# Design review: nanobody variants against a nuclear transport factor 2 family protein

The target was a nuclear transport factor 2 family protein from an unclassified Novosphingobium.

Target sequence: MTSGAAAQNKAIVARFFETFSSGNVPALLDAMADGGSWWVSGRLEGMSGRYDKASFGPLVEGAKAIYKSGSLMITPVSMIAEGDRVAVEATGFAELADGRSYTPQYHFLVTVRDGKVFEVREYMDTQHAKDIFFGS

Starting nanobody, numbered sequentially along the chain: QVQLQESGGGLVQAGGSLRLSCAASERTSRIYRMGWYRQAPGKEREFVATIITGFGPRYADSVKGRFTISRDNAKNTVYLQMNSLKPEDTAVYYCAARLITSRGRKDYWGQGTQVTVSS

Backbone model:
């Protein structure tokens, strides 16, 4: 019966990924709660790990230079919400200047607090990321 | 074409420090990876450290905690701060850059700078 809170949290998360996809990093950081963080799964040195807002912002801003259009498009495919958490199946897309496509498959577990994103746990397509960004 | 100019090499006592610099001849956003490799006499060239635009640095295990790579993206210049130097760090250090272009990825190398660590 409490589908209103779940629907609201899904909408917050959907808009968060729209903002991410736009490349507007200041707006993205404003959508993150104070004390918020972003964690990237795996053991890919240089990418995997936990980032607070202060460290996450410069990283995402710097990454814009890699993409031809200035951002990575993240498209939610489906969402399941329970309590303050939203599980997201998503796909990504960006084209690099050399014509290669980065098309990762994602899962995100997002915690929403007070209408803002408090934590993102990104389960990244580590092999694809390694091949695209760290390959020889 | 991009040319890389290394500087900062020299002779230093074990335990000492040096800072290497590498400037690219052109300032272009297409340089997305810069890094350092080294080659000791009689050995193959080996990876030391790299930095990719938008990502954190990566290091060879042998230099972690002692070396720090940094990049000035506006100047397309990469630095290698080398602390706690050991005789084993003696090598020619090469700067490398990788560009991404519509024709693919292209690698450029500097001519190298000698680092000698005396015991």
């Amino acid at each position: 019966m409490t589908s209103g809170a779940a629907a609201q949290n899904k909408a917050i998360v959907a808009r968060f990924f729209e903002t991410f996809s736009s490349g507007n990093v200041p707006a993205l950081l404003d959508a993150m709660a104070d004390g918020g963080s972003w964690w990237v799964s795996g053991r890919l040195e240089g990418m995997s790990g936990r980032y607070d807002k202060a460290s996450f912002g410069p990283l995402v801003e710097g990454a814009k230079a890699i993409y031809k259009s200035g951002s990575l498009m993240i498209t939610p495919v489906s969402m399941i919400a329970e309590g303050d958490r939203v599980a997201v199946e998503a796909t990504g897309f960006a084209e690099l200047a050399d014509g290669r496509s980065y098309t990762p498959q994602y899962h995100f577990l997002v915690t929403v607090r007070d209408g803002k994103v408090f934590e993102v746990r990104e389960y990244m397509d580590t092999q694809h990321a390694k091949d695209i960004f760290f390959g020889s | 074409q991009v040319q890389l100019q290394e500087s900062g090499g020299g002779l230093v006592q074990a335990g000492g420090s040096l800072r290497l610099s590498c400037a690219a001849s052109e300032r272009t956003s297409r340089i997305y990876r810069m890094g350092w490799y080294r080659q000791a006499p009689g050995k193959e060239r080996e990876f030391v450290a790299t930095i990719i635009t938008g990502f954190g640095p990566r290091y060879a295990d042998s230099v972690k905690g002692r070396f720090t790579i940094s990049r000035d993206n506006a100047k397309n210049t990469v630095y290698l701060q080398m602390n706690s130097l050991k005789p084993e760090d003696t090598a020619v250090y090469y700067c490398a850059a990788r560009l991404i272009t519509s024709r693919g990825r292209k690698d450029y190398w500097g001519q190298g700078t000698q680092v000698t660590v005396s015991s």

All structures and effects here were computed by a predictive model, and none was measured in the lab.

## Thr53Ser

The binder's Thr53, in CDR2, grazed target Gly62, Ala65 and Ile66. With serine there, the model rated the nanobody more likely to bind, and this variant became the template for further mutations. Ser53 lightly touched target Gly62, Ala63 and Ile66, while binder Arg33 lost its hydrogen bonds to the target backbone. A smaller side chain may fit this helix more easily, though the contacts showed no clear gain.

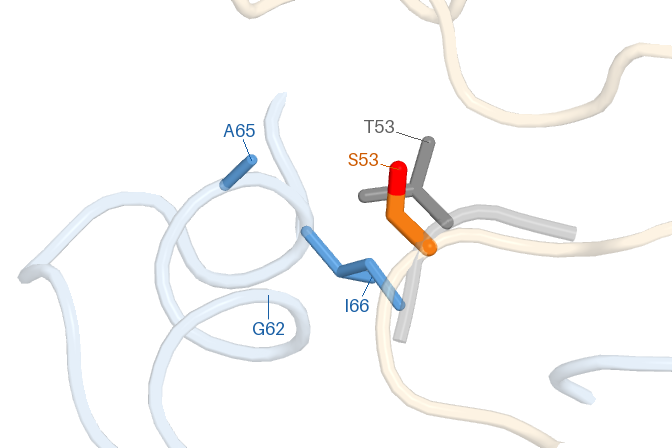
Thr53Ser beside target Gly62, Ala65 and Ile66, with the old side chain gray, the new one orange and target residues blue. Dashes in these pictures mark polar contacts in a single prediction; the text goes by what most predictions agree on, which may be fewer bonds.

## Tyr32Phe, Ser53Thr, Thr101Arg and Lys106Tyr

Tyr32 in CDR1 lay against target Ile66 and hydrogen-bonded to the backbone of Phe133, while binder Ser53 skimmed the helix. In CDR3, Thr101 brushed target Ala97 and Asp98, and binder Lys106 had no lasting contact. The combination was predicted less likely to bind and was dropped. Phe32 kept the packing but lost the hydrogen bond, and Thr53 rested on target Gly62. Binder Phe55 came away from target Ile66 and Phe134. These losses may have mattered, but no single mutation could be blamed.

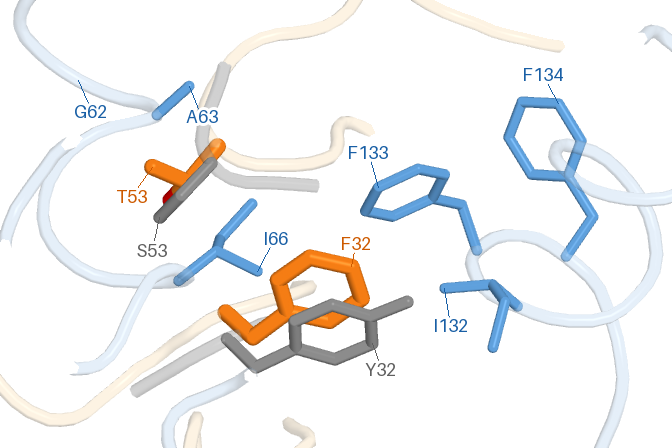
Tyr32Phe and Ser53Thr with target Gly62, Ile66, Phe133 and Phe134.

## Phe55Thr

Phe55 in CDR2 nestled among target Met47, Ile66, Phe133 and Phe134. Threonine made binding far less likely, by the model, so phenylalanine stayed. The variant could not be placed reliably on the target. A short polar side chain probably could not cover this hydrophobic patch as the ring had.

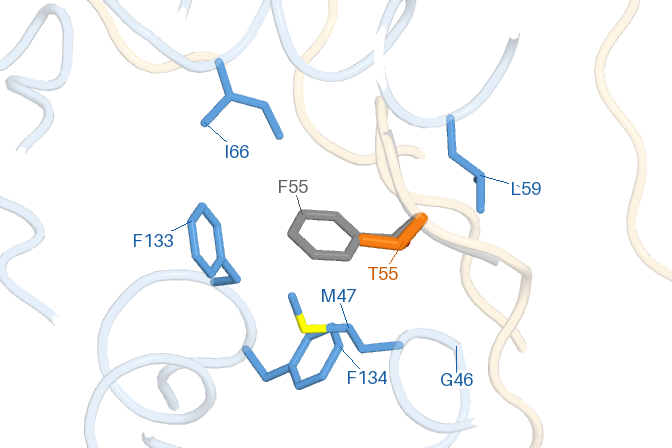
Phe55Thr with target Met47, Ile66, Phe133 and Phe134.

## Ser102Met

Ser102 in CDR3 made only glancing contact with target Ala97. The model judged the methionine variant far less likely to bind, and the template stood. No dependable complex emerged. The loop may prefer a small polar residue here, but so light a contact did not explain so large an effect.

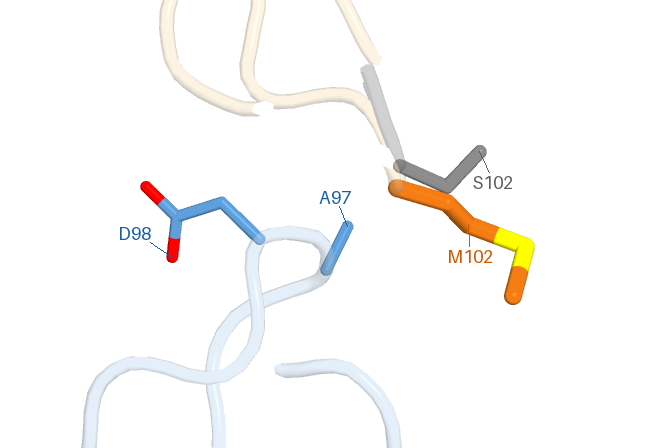
Ser102Met near target Ala97 and Asp98.

## Ser53Val, Ile100Leu, Thr101Arg and Arg105Ile

Binder Ser53 bordered the target helix, while Ile100 in CDR3 leaned on target Ala97 and Asp98, which binder Thr101 only brushed. Binder Arg105 sat near another positive charge, target Arg100. Together the mutations left the nanobody less likely to bind in the prediction, and the set was discarded. Val53 packed against target Gly62 and Ile66, Leu100 and Arg101 kept their predecessors' contacts, and Ile105 just reached target Asp98. Extra packing and removal of a like-charge pairing were apparently not enough.

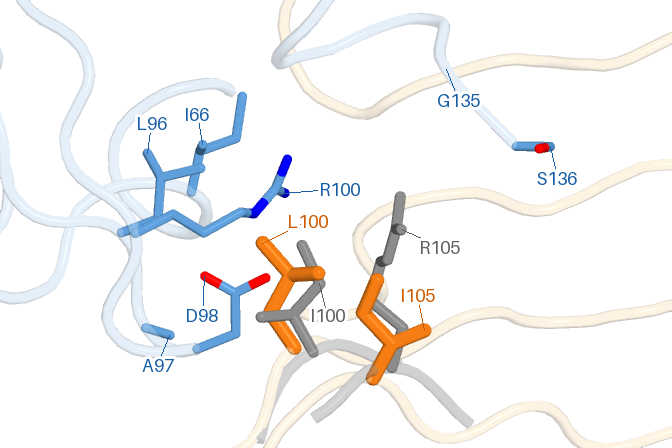
Ile100Leu and Arg105Ile with target Ile66, Ala97, Asp98 and Arg100.

## Arg30Lys, Gly54Asp, Phe55Tyr and Ile100Tyr

Arg30 in CDR1 grazed target Ala97, and Gly54 in CDR2 skimmed target Leu59, Gly62 and Ala63. Binder Phe55 occupied the hydrophobic patch, and Ile100 met target Ala97 and Asp98. By the model, this variant was far less likely to bind, and it was not kept. Its placement was uncertain. Bringing a carboxylate and a hydroxyl to a largely nonpolar surface could have been costly, though the effects were not separated.

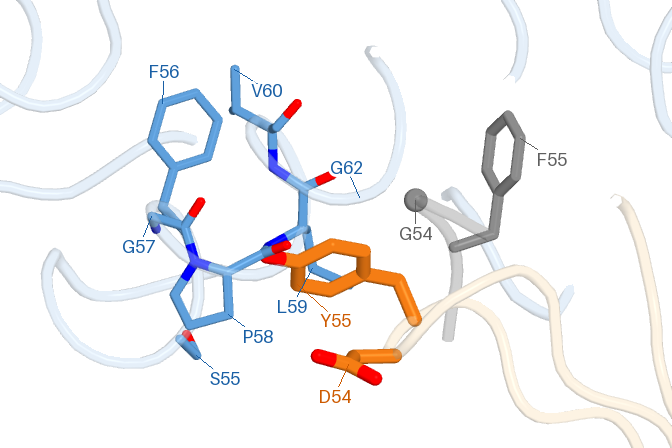
Phe55Tyr and Gly54Asp with target Pro58, Leu59 and Gly62.

## Arg105Gly

This mutation removed the CDR3 side chain that lay close to target Arg100. Predicted binding became far less likely, so arginine remained. The model found no convincing arrangement for the pair. Despite the neighboring positive charge, arginine may have offered useful reach toward target Asp98, or glycine may have loosened the loop.

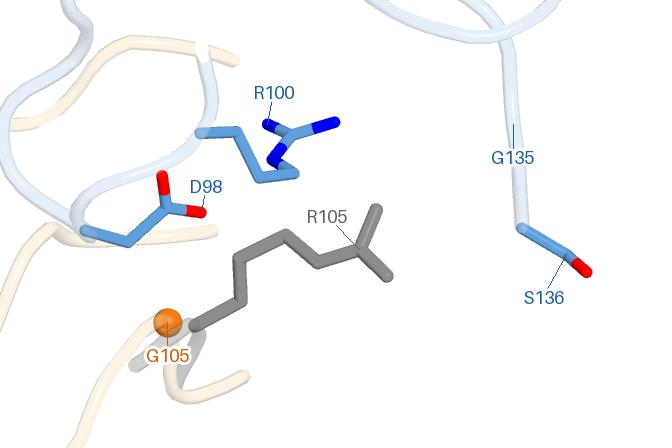
Arg105Gly with target Asp98, Arg100, Gly135 and Ser136.

## Ile100Leu

Binder Ile100, resting against target Ala97 and Asp98, was now changed alone. The leucine variant was more likely to bind, according to the model, and became the template. Leu100 kept target Asp98 and exchanged Ala97 for Leu96. Moving the branch outward may have improved hydrophobic contact in this version of the loop.

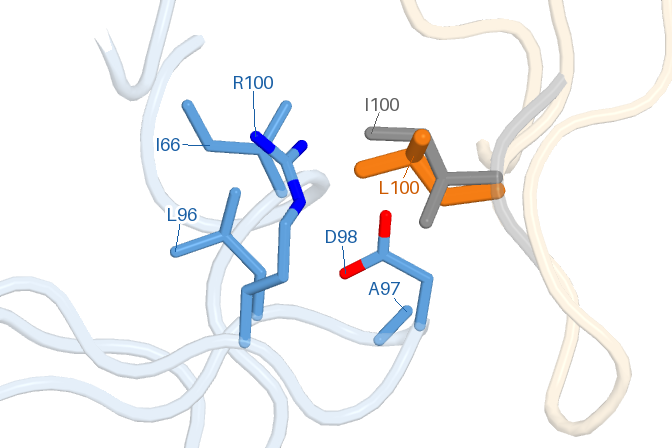
Ile100Leu with target Ile66, Leu96, Ala97 and Asp98.

## Thr101Lys

Binder Thr101 sat at the fringe of target Ala97 and Asp98. The model found lysine less likely to bind, and the template was unchanged. Lys101 made the same faint contacts and no salt bridge to target Asp98, leaving the decline unexplained.

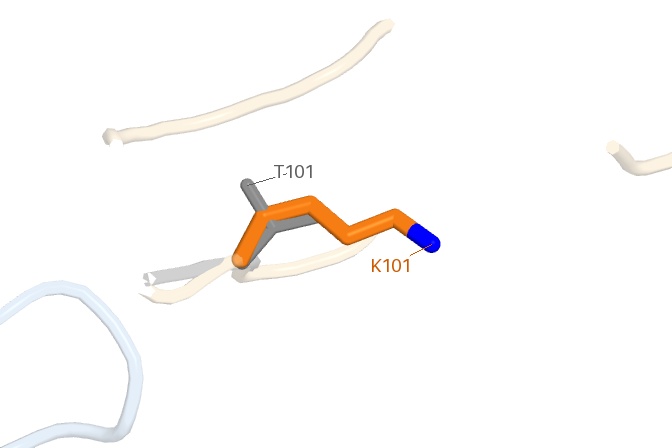
Thr101Lys, with no target residue near enough to be drawn.

## Arg105Thr

Binder Arg105, still beside target Arg100, was replaced with a short polar residue. This variant came out far less likely to bind in the model and was set aside. Thr105 packed against target Asp98, and binder Leu100 added contacts with target Ile66 and Ala97. Those contacts did not account for the drop, but together with the glycine result it suggested that arginine's length or charge mattered.

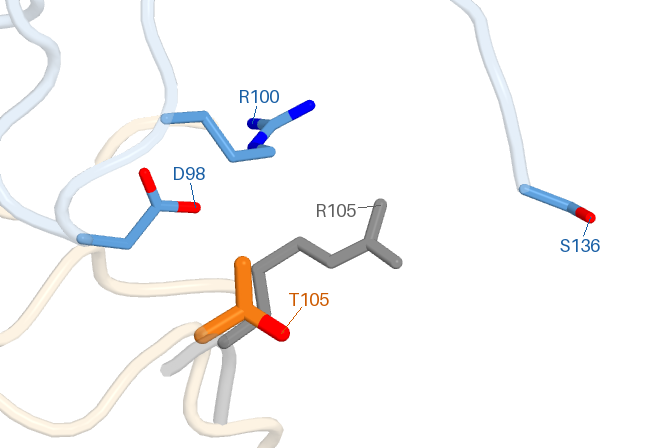
Arg105Thr with target Asp98, Arg100 and Ser136.

## Gly54Glu

Binder Gly54 lay lightly against the target helix at Leu59, Gly62 and Ala63. With glutamate, the nanobody was predicted far less likely to bind, so glycine was retained. No trustworthy binding geometry was found. There was probably little room for a side chain, especially a charged one, or the turn needed glycine's backbone freedom.

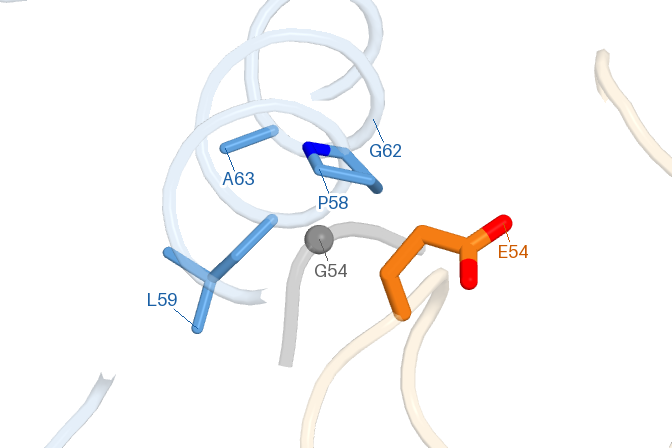
Gly54Glu with target Pro58, Leu59, Gly62 and Ala63.

## Arg30Tyr, Gly56Ser, Pro57Thr and Arg58Tyr

Binder Arg30 brushed target Ala97. In CDR2, Gly56 shared a backbone hydrogen bond with target Gly46, Pro57 grazed that same target loop, and Arg58 bonded to the backbone of target Glu45 while contacting Phe134. The model rated the variant far less likely to bind, and it was abandoned. It could not be positioned with confidence. Replacing adjacent glycine and proline may have reshaped CDR2, though losing either arginine could also have contributed.

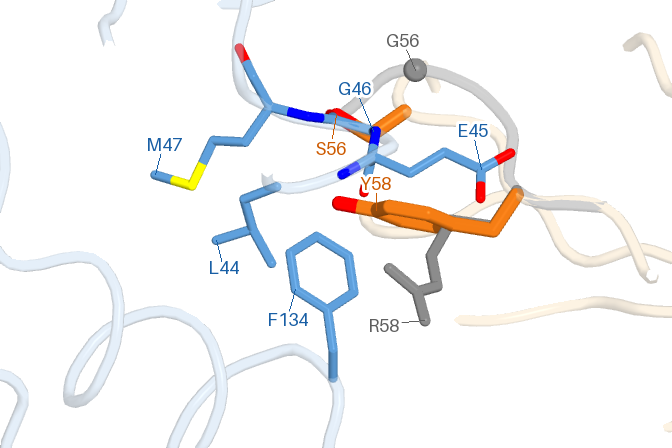
Arg58Tyr and Gly56Ser with target Glu45, Gly46 and Phe134.

## Ser102Phe

Binder Ser102, at the edge of target Ala97, was exchanged for an aromatic residue. Binding was less likely, by the model, and serine stayed. Phe102 only grazed the same alanine, so its ring apparently found nothing to bury against. Bulk alone could not explain why methionine had cost more in the earlier template.

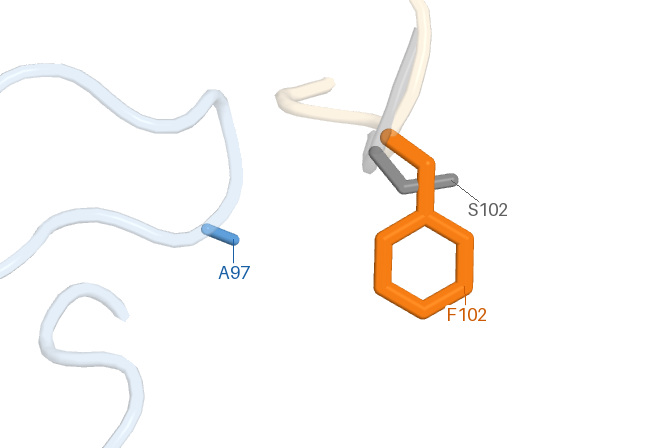
Ser102Phe beside target Ala97.

## Thr101Asp

This mutation put a negative charge where binder Thr101 skirted target Ala97 and Asp98. The variant was modelled as less likely to bind and did not replace the template. Asp101 kept those light contacts, but binder Leu100 lost target Leu96. Since lysine had also fared worse, an effect on loop shape seemed more plausible than charge repulsion alone.

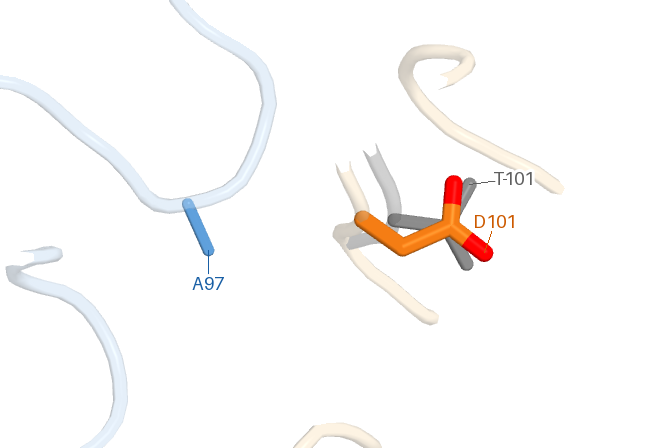
Thr101Asp beside target Ala97.

## Ile52Thr, Leu100Ile, Thr101Asp and Lys106Arg

Ile52 in CDR2 contacted target Phe134, and binder Leu100 lay on target Leu96 and Asp98. Binder Thr101 remained peripheral, and Lys106 had no consistent partner. The model judged this combination more likely to bind, making it the template.

Thr52 still met target Phe134, Ile100 packed against target Ile66 and Asp98, and Asp101 and Arg106 added no contacts. Binder Arg33 regained its hydrogen bond to the backbone of target Phe133 and settled against Phe134, while binder Phe55 traded target Ile66 for Ala63. The smaller Thr52 may have made room for Arg33, but no variant isolated it. Ile100 and Asp101 had each been the poorer choice in single comparisons, so context probably mattered.

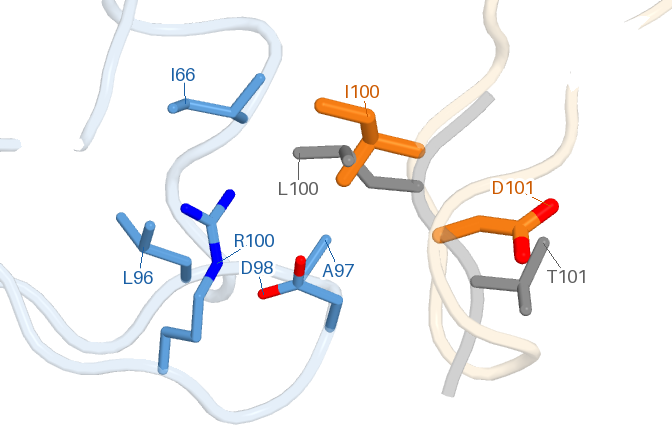
Leu100Ile and Thr101Asp with target Ile66, Leu96, Ala97 and Asp98.

## The resulting design and the target's preferences

That last variant was the best overall and, by the model, far more likely to bind than the start. It carried Ile52Thr, Thr53Ser, Thr101Asp and Lys106Arg, and its interface was predicted with confidence.

Final sequence: QVQLQESGGGLVQAGGSLRLSCAASERTSRIYRMGWYRQAPGKEREFVATITSGFGPRYADSVKGRFTISRDNAKNTVYLQMNSLKPEDTAVYYCAARLIDSRGRRDYWGQGTQVTVSS

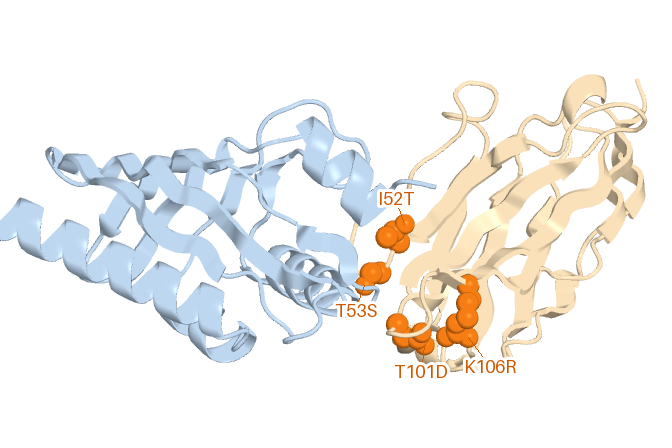
The whole final complex, with the target pale blue, the binder pale orange and side chains that differ from the start as orange spheres.

The predictions favored phenylalanine at binder position 55, against target Met47, Leu59, Ala63, Phe133 and Phe134. Beside it they favored small residues: Gly54, and Ser53, which in the final complex hydrogen-bonded to the backbone of target Gly62.

Polar contacts surrounded this core, although none of the following was tested alone. Binder Tyr32, Arg33 and Arg98 bonded to the target backbone at Phe133 or Gly135. Binder Gly56, Arg58 and Tyr59 held the target's Glu45–Gly46 loop, where binder Lys64 added a salt bridge.

In CDR3, the model preferred leucine or isoleucine at 100, depending on the other mutations, along with serine at 102 and arginine at 105. That arginine finally formed a salt bridge with target Asp98 and a hydrogen bond to the backbone of Ser136. The predictions argued against an acidic residue at 54, loss of the ring at 55, large hydrophobic residues at 102, a charge introduced on its own at 101, and shortening Arg105 merely because a like charge lay nearby.